The target was a HepT-like domain-containing protein from Ignavibacteria: MHNQRYLQEVALELENLTFLIQELQKIIDAQELNEPDIVLKTATSSFMAQYYTGIENILKRISKYFSIPLPKSDSWHFELFSFFCNPPHSHLPILFTDDIKNEINELRKFRHRFHHGYSFTLEWDELLIGAKTVIDTFKPFSQNVNSFLQKSIKINS

The starting design was a 64-residue minibinder: MKKFSSDDTAKALARFAERALENGENFDEVDSEIIRALEELVKHTNSEDVIKLAEAALKALKKR

Here is the predicted structure of the unmutated complex.
């Protein structure tokens, strides 16, 4: 039953990201009809940062389930990302396949700048490009996660 | 679908924050990011519905 909790928590993270993707898609679909105000720019920037946070929460949950310690250095965000690249750390899955690795790593860097207050310097066109990157990377990423989870279910059943 | 208000986006962000809390774990400074974003939304909106939803989300986030 403890496998069930872990699987449910990862599935809920993916559902939250699906909600986020839907909201970003609405913003992109309406871009030529809306003049961006501070509310729209703030929410768009926050959704982009929260996308990588949701990815990172999934990485943490997988790492914890397999008893792999989280990185502790000042560069721990990049180290955790690297655990799920090729080659992966230990027996962790490759979630950042070649088709999305560089794009998702750029989103990690964006969140770091957002944390340090640089989001207000971004032009709306840059935010829209980032939002498109979020949308384009989500389906391959979620497929990689779901494929791994399906293997985990079969092994444990 | 072509007409999309900033208030709708603000409500969506508040709902996202509540969904994230319901999963039971939040380990990092991302809570401070979304707190800051919700506080900015409250300052700039005239919608009582947005304020009410954002303040409820803020209260829940600040307890963690």
């Amino acid at each position: 039953m403890h496998n069930q909790r872990y699987l449910q928590e990862v599935a809920l993270e993916l559902e939250n990201l699906t909600f986020l993707i839907q909201e970003l898609q609405k913003i992109i679909d309406a871009q030529e009809l809306n003049e961006p105000d501070i509310v729209l720019k703030t929410a768009t920037s926050s959704f982009m940062a929260q996308y990588y946070t949701g990815i990172e929460n999934i990485l943490k949950r997988i790492s914890k389930y397999f008893s792999i310690p989280l990185p502790k250095s000042d560069s721990w965000h990049f180290e955790l990302f690297s655990f799920f690249c090729n080659p992966p750390h230990s027996h962790l899955p490759i979630l950042f396949t070649d088709d999305i690795k560089n794009e998702i790593n750029e989103l990690r860097k964006f969140r770091h700048r957002f944390h340090h207050g640089y989001s207000f310097t971004l032009e709306w066109d840059e935010l829209l490009i980032g939002a498109k990157t979020v949308i384009d990377t989500f389906k391959p990423f979620s497929q990689n996660v779901n494929s791994f989870l399906q293997k985990s279910i079969k092994i444990n059943s | 679908m072509k007409k999309f208000s900033s208030d709708d986006t603000a409500k969506a962000l508040a709902r996202f924050a509540e969904r994230a809390l319901e999963n039971g774990e939040n380990f990092d400074e991302v809570d401070s990011e979304i707190i800051r974003a919700l506080e900015e939304l409250v300052k700039h909106t005239n919608s009582e519905d947005v304020i009410k939803l954002a303040e409820a989300a803020l209260k829940a986030l600040k307890k963690r």

The site was mostly helical. The binder's first helix lay against target residues including F19, L20 and F47, its following loop ran past K60 and R61, and its second helix reached from H115 to I38. All structures and binding effects described here were predicted by computation, not measured. Each mutant was compared with the parent sequence, meaning the best design up to that point.

The first mutant, I34S, ranked far worse. In the binder's second helix, I34 had packed against target Q50, and with serine there the complex could not be placed reliably. A small polar side chain probably could not replace isoleucine's nonpolar bulk.

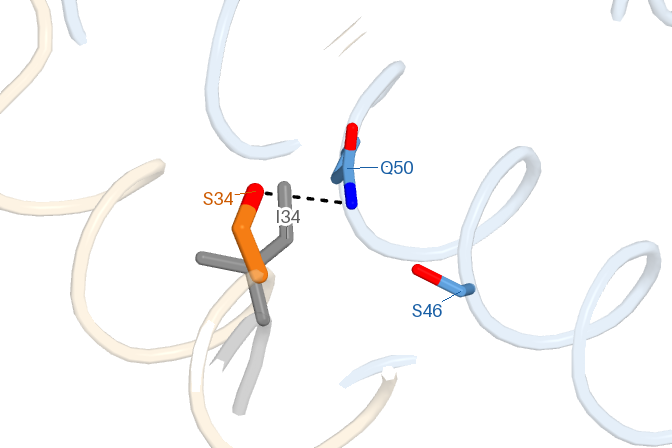
I34S near target S46 and Q50, with the old side chain in gray, the new one in orange and target residues in blue. Dashes in these pictures mark polar contacts in a single prediction; the text follows the consensus of the predictions, so the two can differ.

E25H/D28N/A37R was far inferior by the score and gave no dependable binding geometry. Loop residue E25 had paired with target R61 and K64, while in the second helix D28 had paired with K60 and A37 had grazed T42 and S46. Lost salt bridges or a crowded arginine could each have been responsible.

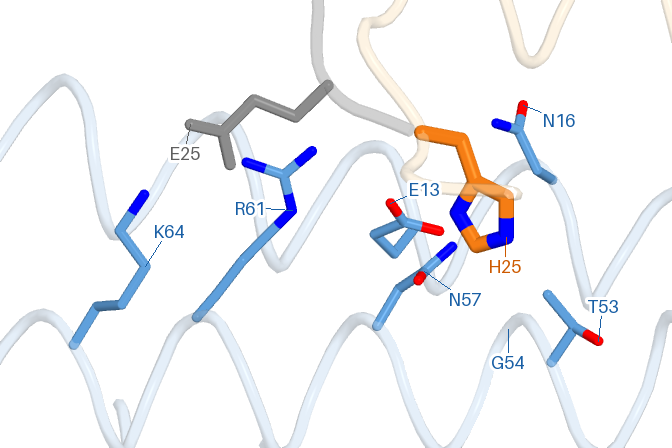
E25H, overlaid on the parent's pose, near target N57, R61 and K64.

F16E/E29R/I34V was predicted to destabilize the complex severely, leaving its arrangement uncertain. F16, in the first helix, had nestled among target N16, F19, L20, F47 and Q50, while E29 had rested on H115 and I34 on Q50. A charge in that largely nonpolar pocket was a plausible cause, though it was not tested alone.

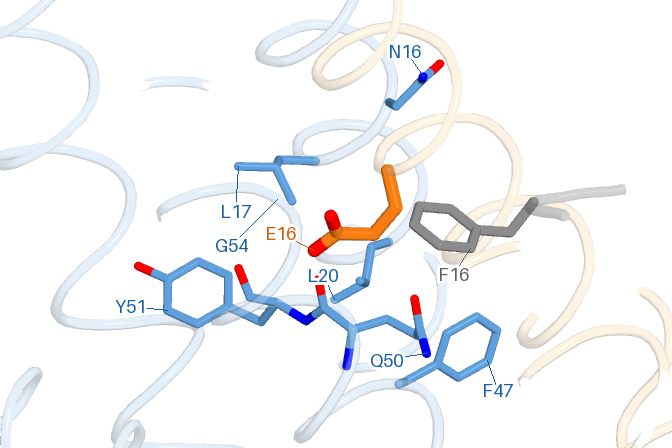
F16E, overlaid on the parent's pose, near target L20, F47 and Q50.

V30A/E40I, both in the second helix, ranked far better and became the parent sequence. Alanine kept valine's contact with target T53. Where glutamate had only brushed target T42, isoleucine packed against it and F120, and binder F27 gained contacts with target K60. Added nonpolar packing may have helped, but neither substitution was isolated.

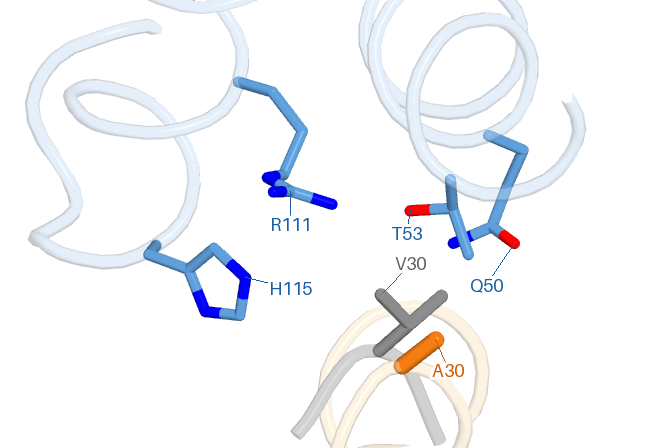
V30A near target Q50, T53, R111 and H115.

With L13D/H44F the ranking became far worse, and no reliable complex emerged. L13 in the first helix had lain against target A43, S46 and F47, and H44 in the second against I38. Burying aspartate beside a phenylalanine is usually costly, making L13D the likelier culprit.

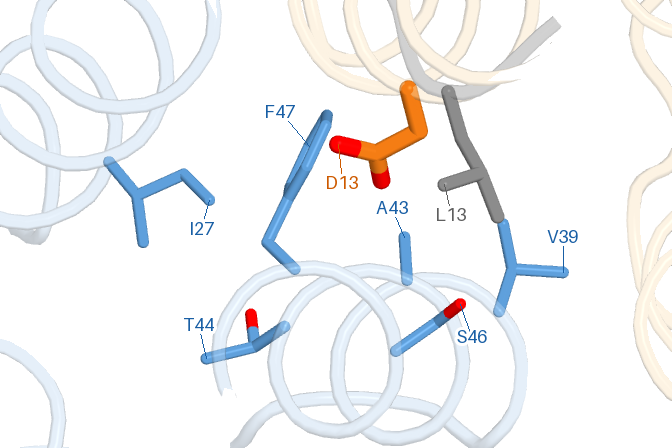
L13D, overlaid on the parent's pose, near target A43, S46 and F47.

N23Q, at the end of the first helix, was inferior by the score. Asparagine had hydrogen-bonded to target E13 and the backbone of E9, whereas glutamine kept only the packing on L12. The extra methylene probably carried the amide out of position, and new hydrogen bonds from binder E29 and E33 did not make up the difference.

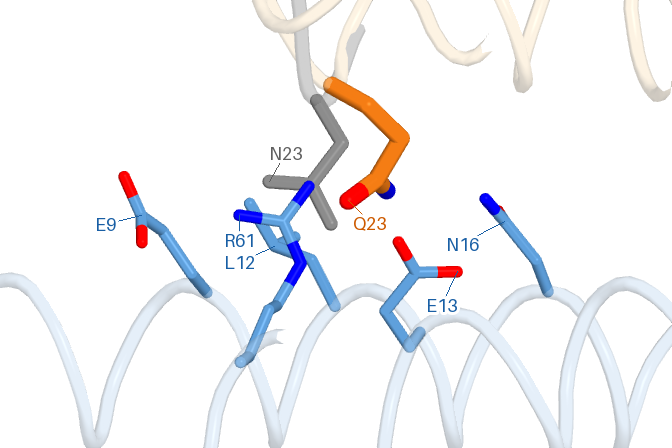
N23Q near target E9, L12 and E13.

F16W also ranked worse. Tryptophan touched the same target pocket as phenylalanine, but binder N23 lost its hold on target L12 and E13. The larger ring may have nudged the first helix aside, even as binder E25 and E29 gained salt bridges.

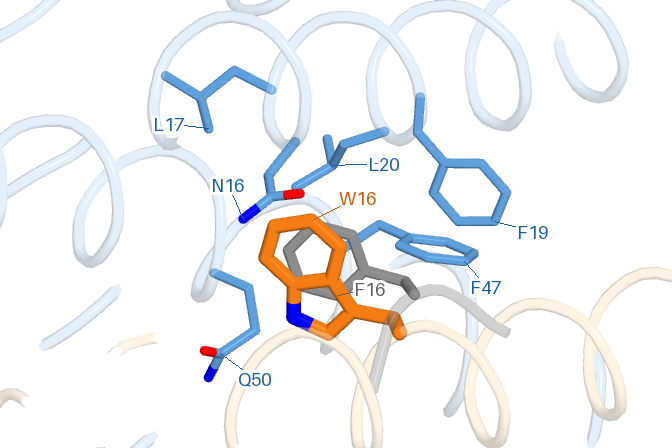
F16W among target N16, F19, L20, F47 and Q50.

T9H, early in the first helix, was predicted to stabilize the complex and was carried forward. Threonine had packed on target I27, L40 and A43, and histidine exchanged A43 for K26. Its flat ring may have better suited this partly polar edge, and binder E33 also gained a hydrogen bond to target T53.

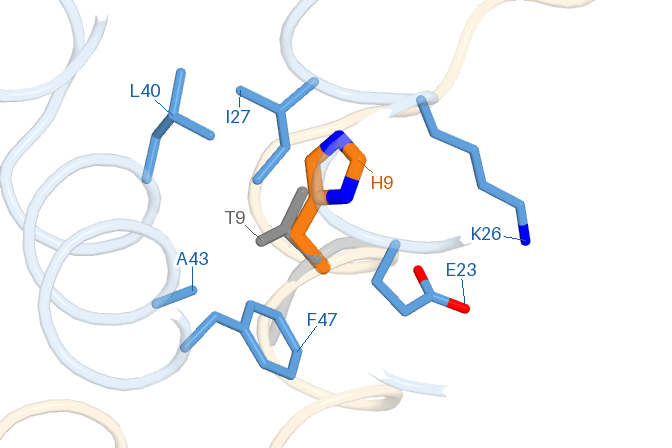
T9H near target K26, I27, L40 and A43.

E29K left the ranking essentially unchanged and was not kept. Glutamate had leaned on target H115, while lysine only skimmed W76 and H77. Tolerance of a charge reversal suggested that this second-helix position contributed little in that parent sequence.

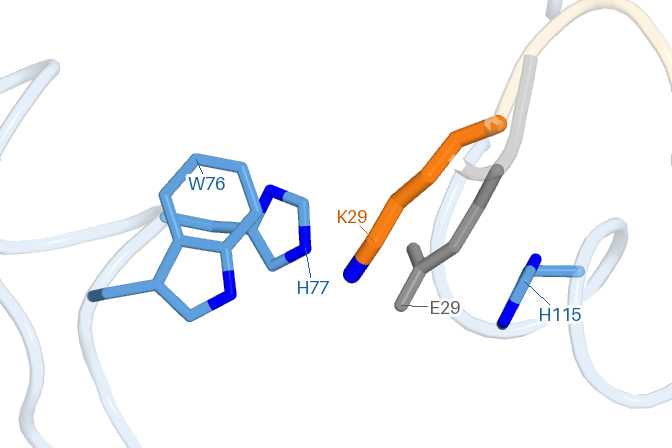
E29K near target W76, H77 and H115.

The mutant F4H/R36G was inferior by the score. In the N-terminal loop, F4 had packed on target K26, but histidine merely grazed D37. In the second helix, glycine gave up arginine's light touch on target F114 and H115. Either lost packing or glycine's tendency to loosen a helix could explain the result.

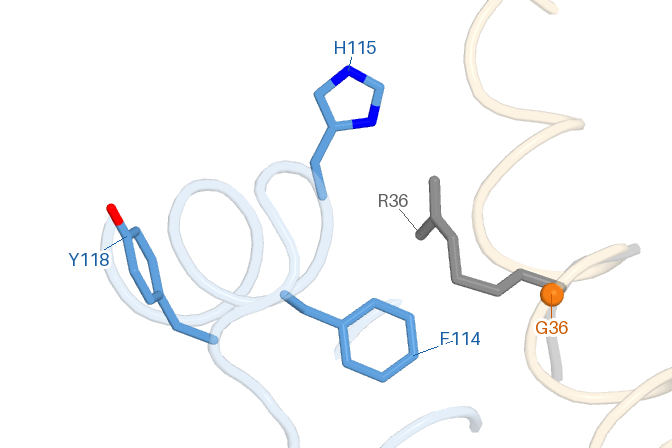
R36G near target F114, H115 and Y118.

F4L on its own ranked worse. Leucine still packed against target K26, so the contacts offered no clear explanation.

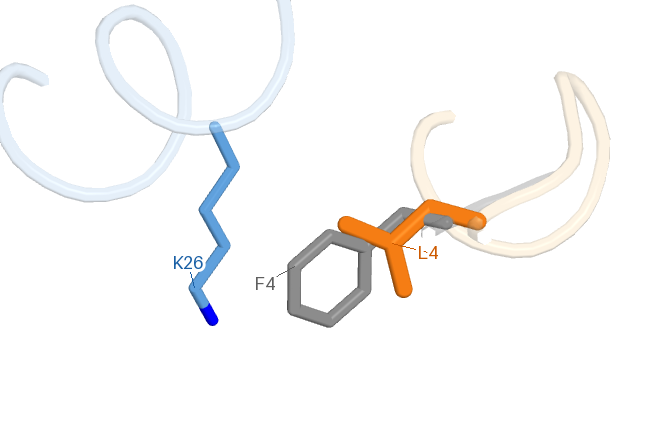
F4L beside target K26.

K3A/F4L/F27D was superior by the score and became the parent sequence. Position 3 made no lasting target contact before or after, and L4 stayed on K26. In the loop between the first two helices, F27 had lain across target N57, K60 and R61, whereas aspartate formed a salt bridge with K60. Binder N23, E25 and N26 also gained contacts with target R61 or N57. Since F4L alone had ranked worse, matching the loop to this positive patch was the likeliest benefit, although F27D was never separated from K3A.

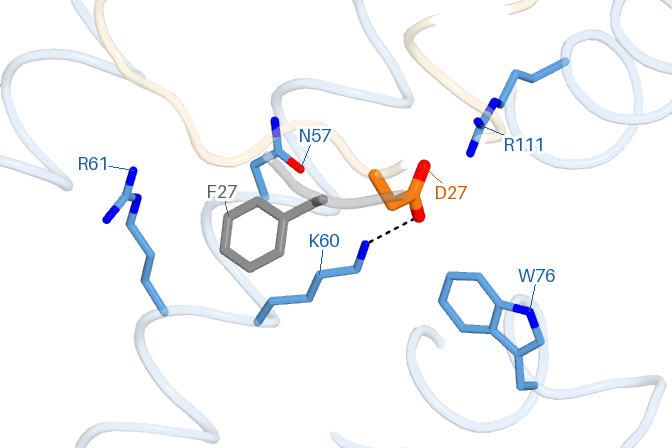
F27D near target N57, K60 and R61.

For F16R/E29Q/E33Q, the prediction was a large destabilization of the complex. Arginine kept a contact with target F19 and hydrogen-bonded to Q50, but abandoned the packing on N16, L20 and F47. In this parent sequence both second-helix glutamates had formed salt bridges with target R111, and the glutamines lost these despite making new hydrogen bonds. Those bonds apparently could not offset the combined loss of aromatic packing and charge pairing.

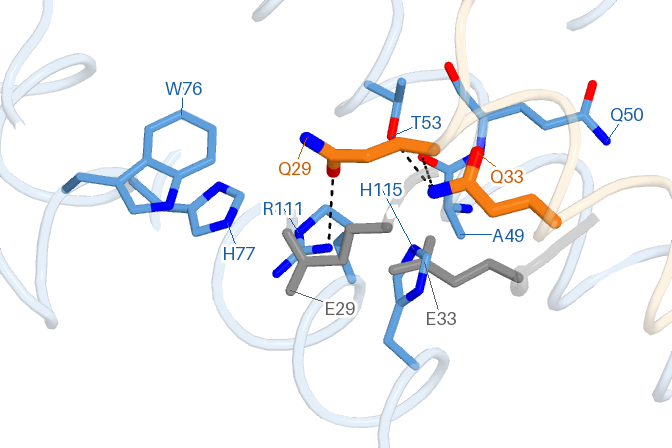
E33Q and E29Q near target Q50, T53, H77, R111 and H115.

H44Y ranked about level with the parent sequence, which was retained. Tyrosine packed on target I38 just as histidine had, suggesting that either ring served at this end of the second helix.

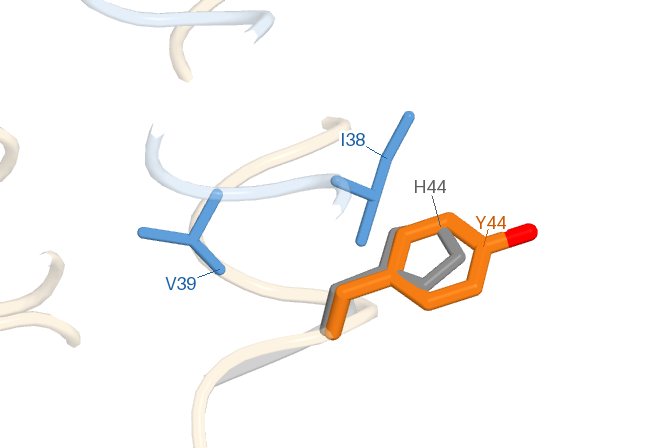
H44Y near target I38 and V39.

L13D/R15Y/A30G ranked far worse, with no trustworthy placement on the target. L13 had packed on target S46 and F47, whereas R15 in the first helix had only brushed F19, and A30 in the second had skimmed Q50, T53 and R111. The collapse echoed the earlier mutant containing L13D, again implicating a buried charge without proving it.

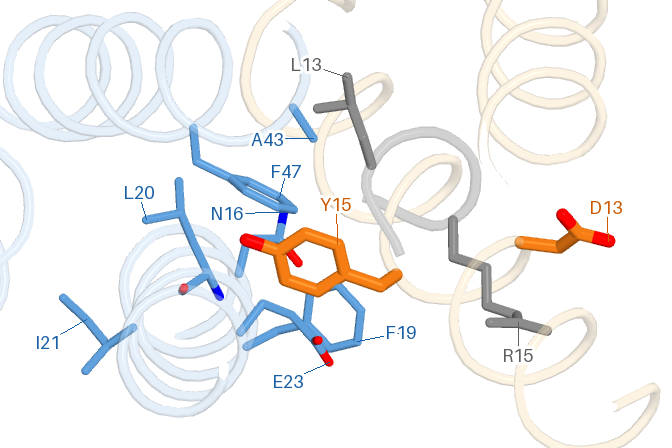
L13D and R15Y, overlaid on the parent's pose, near target F19, A43 and F47.

K2R made no appreciable difference to the score and was not adopted. Neither side chain held a contact with the target from the N-terminal loop, and the charge stayed the same.

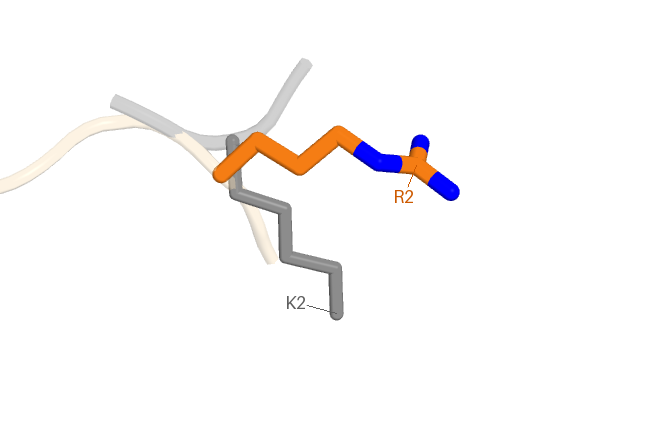
K2R, with no target residue close enough to be drawn.

The best design overall carried K3A/F4L/T9H/F27D/V30A/E40I and ranked far better than the start, with a confidently predicted interface: MKALSSDDHAKALARFAERALENGENDDEADSEIIRALEILVKHTNSEDVIKLAEAALKALKKR

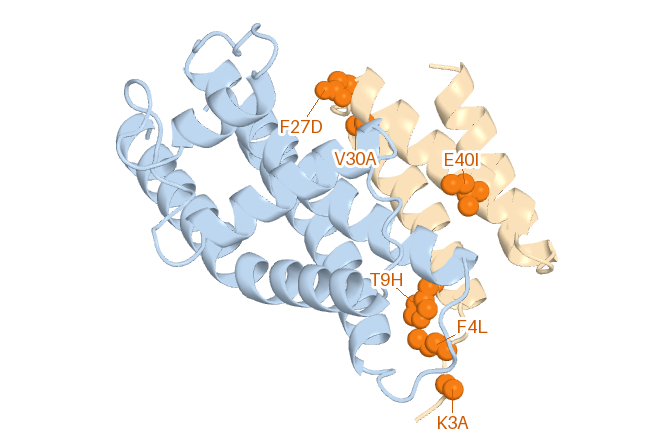
The final complex, with the target in pale blue, the binder in pale orange and the side chains that differ from the start as orange spheres.

Taken together, the predictions favored a nonpolar core: binder L13 and F16 against the target surface around F47, and I34 against Q50. Phenylalanine was preferred to tryptophan at 16. Toward the edges, they favored histidine at binder position 9 and the short amide of N23 and, as a pair, alanine at 30 with isoleucine at 40. The preferred design met the target's positive patches with acidic side chains, placing E25 at R61, D27 at K60, and E29 and E33 at R111, although position 29 had tolerated lysine in an earlier parent. Positions 2 and 44 accepted conservative substitutions. The predictions argued against serine at 34 and, from mutants with several substitutions, against charges at 13 or 16, glycine in the second helix, and removing several acidic side chains at once.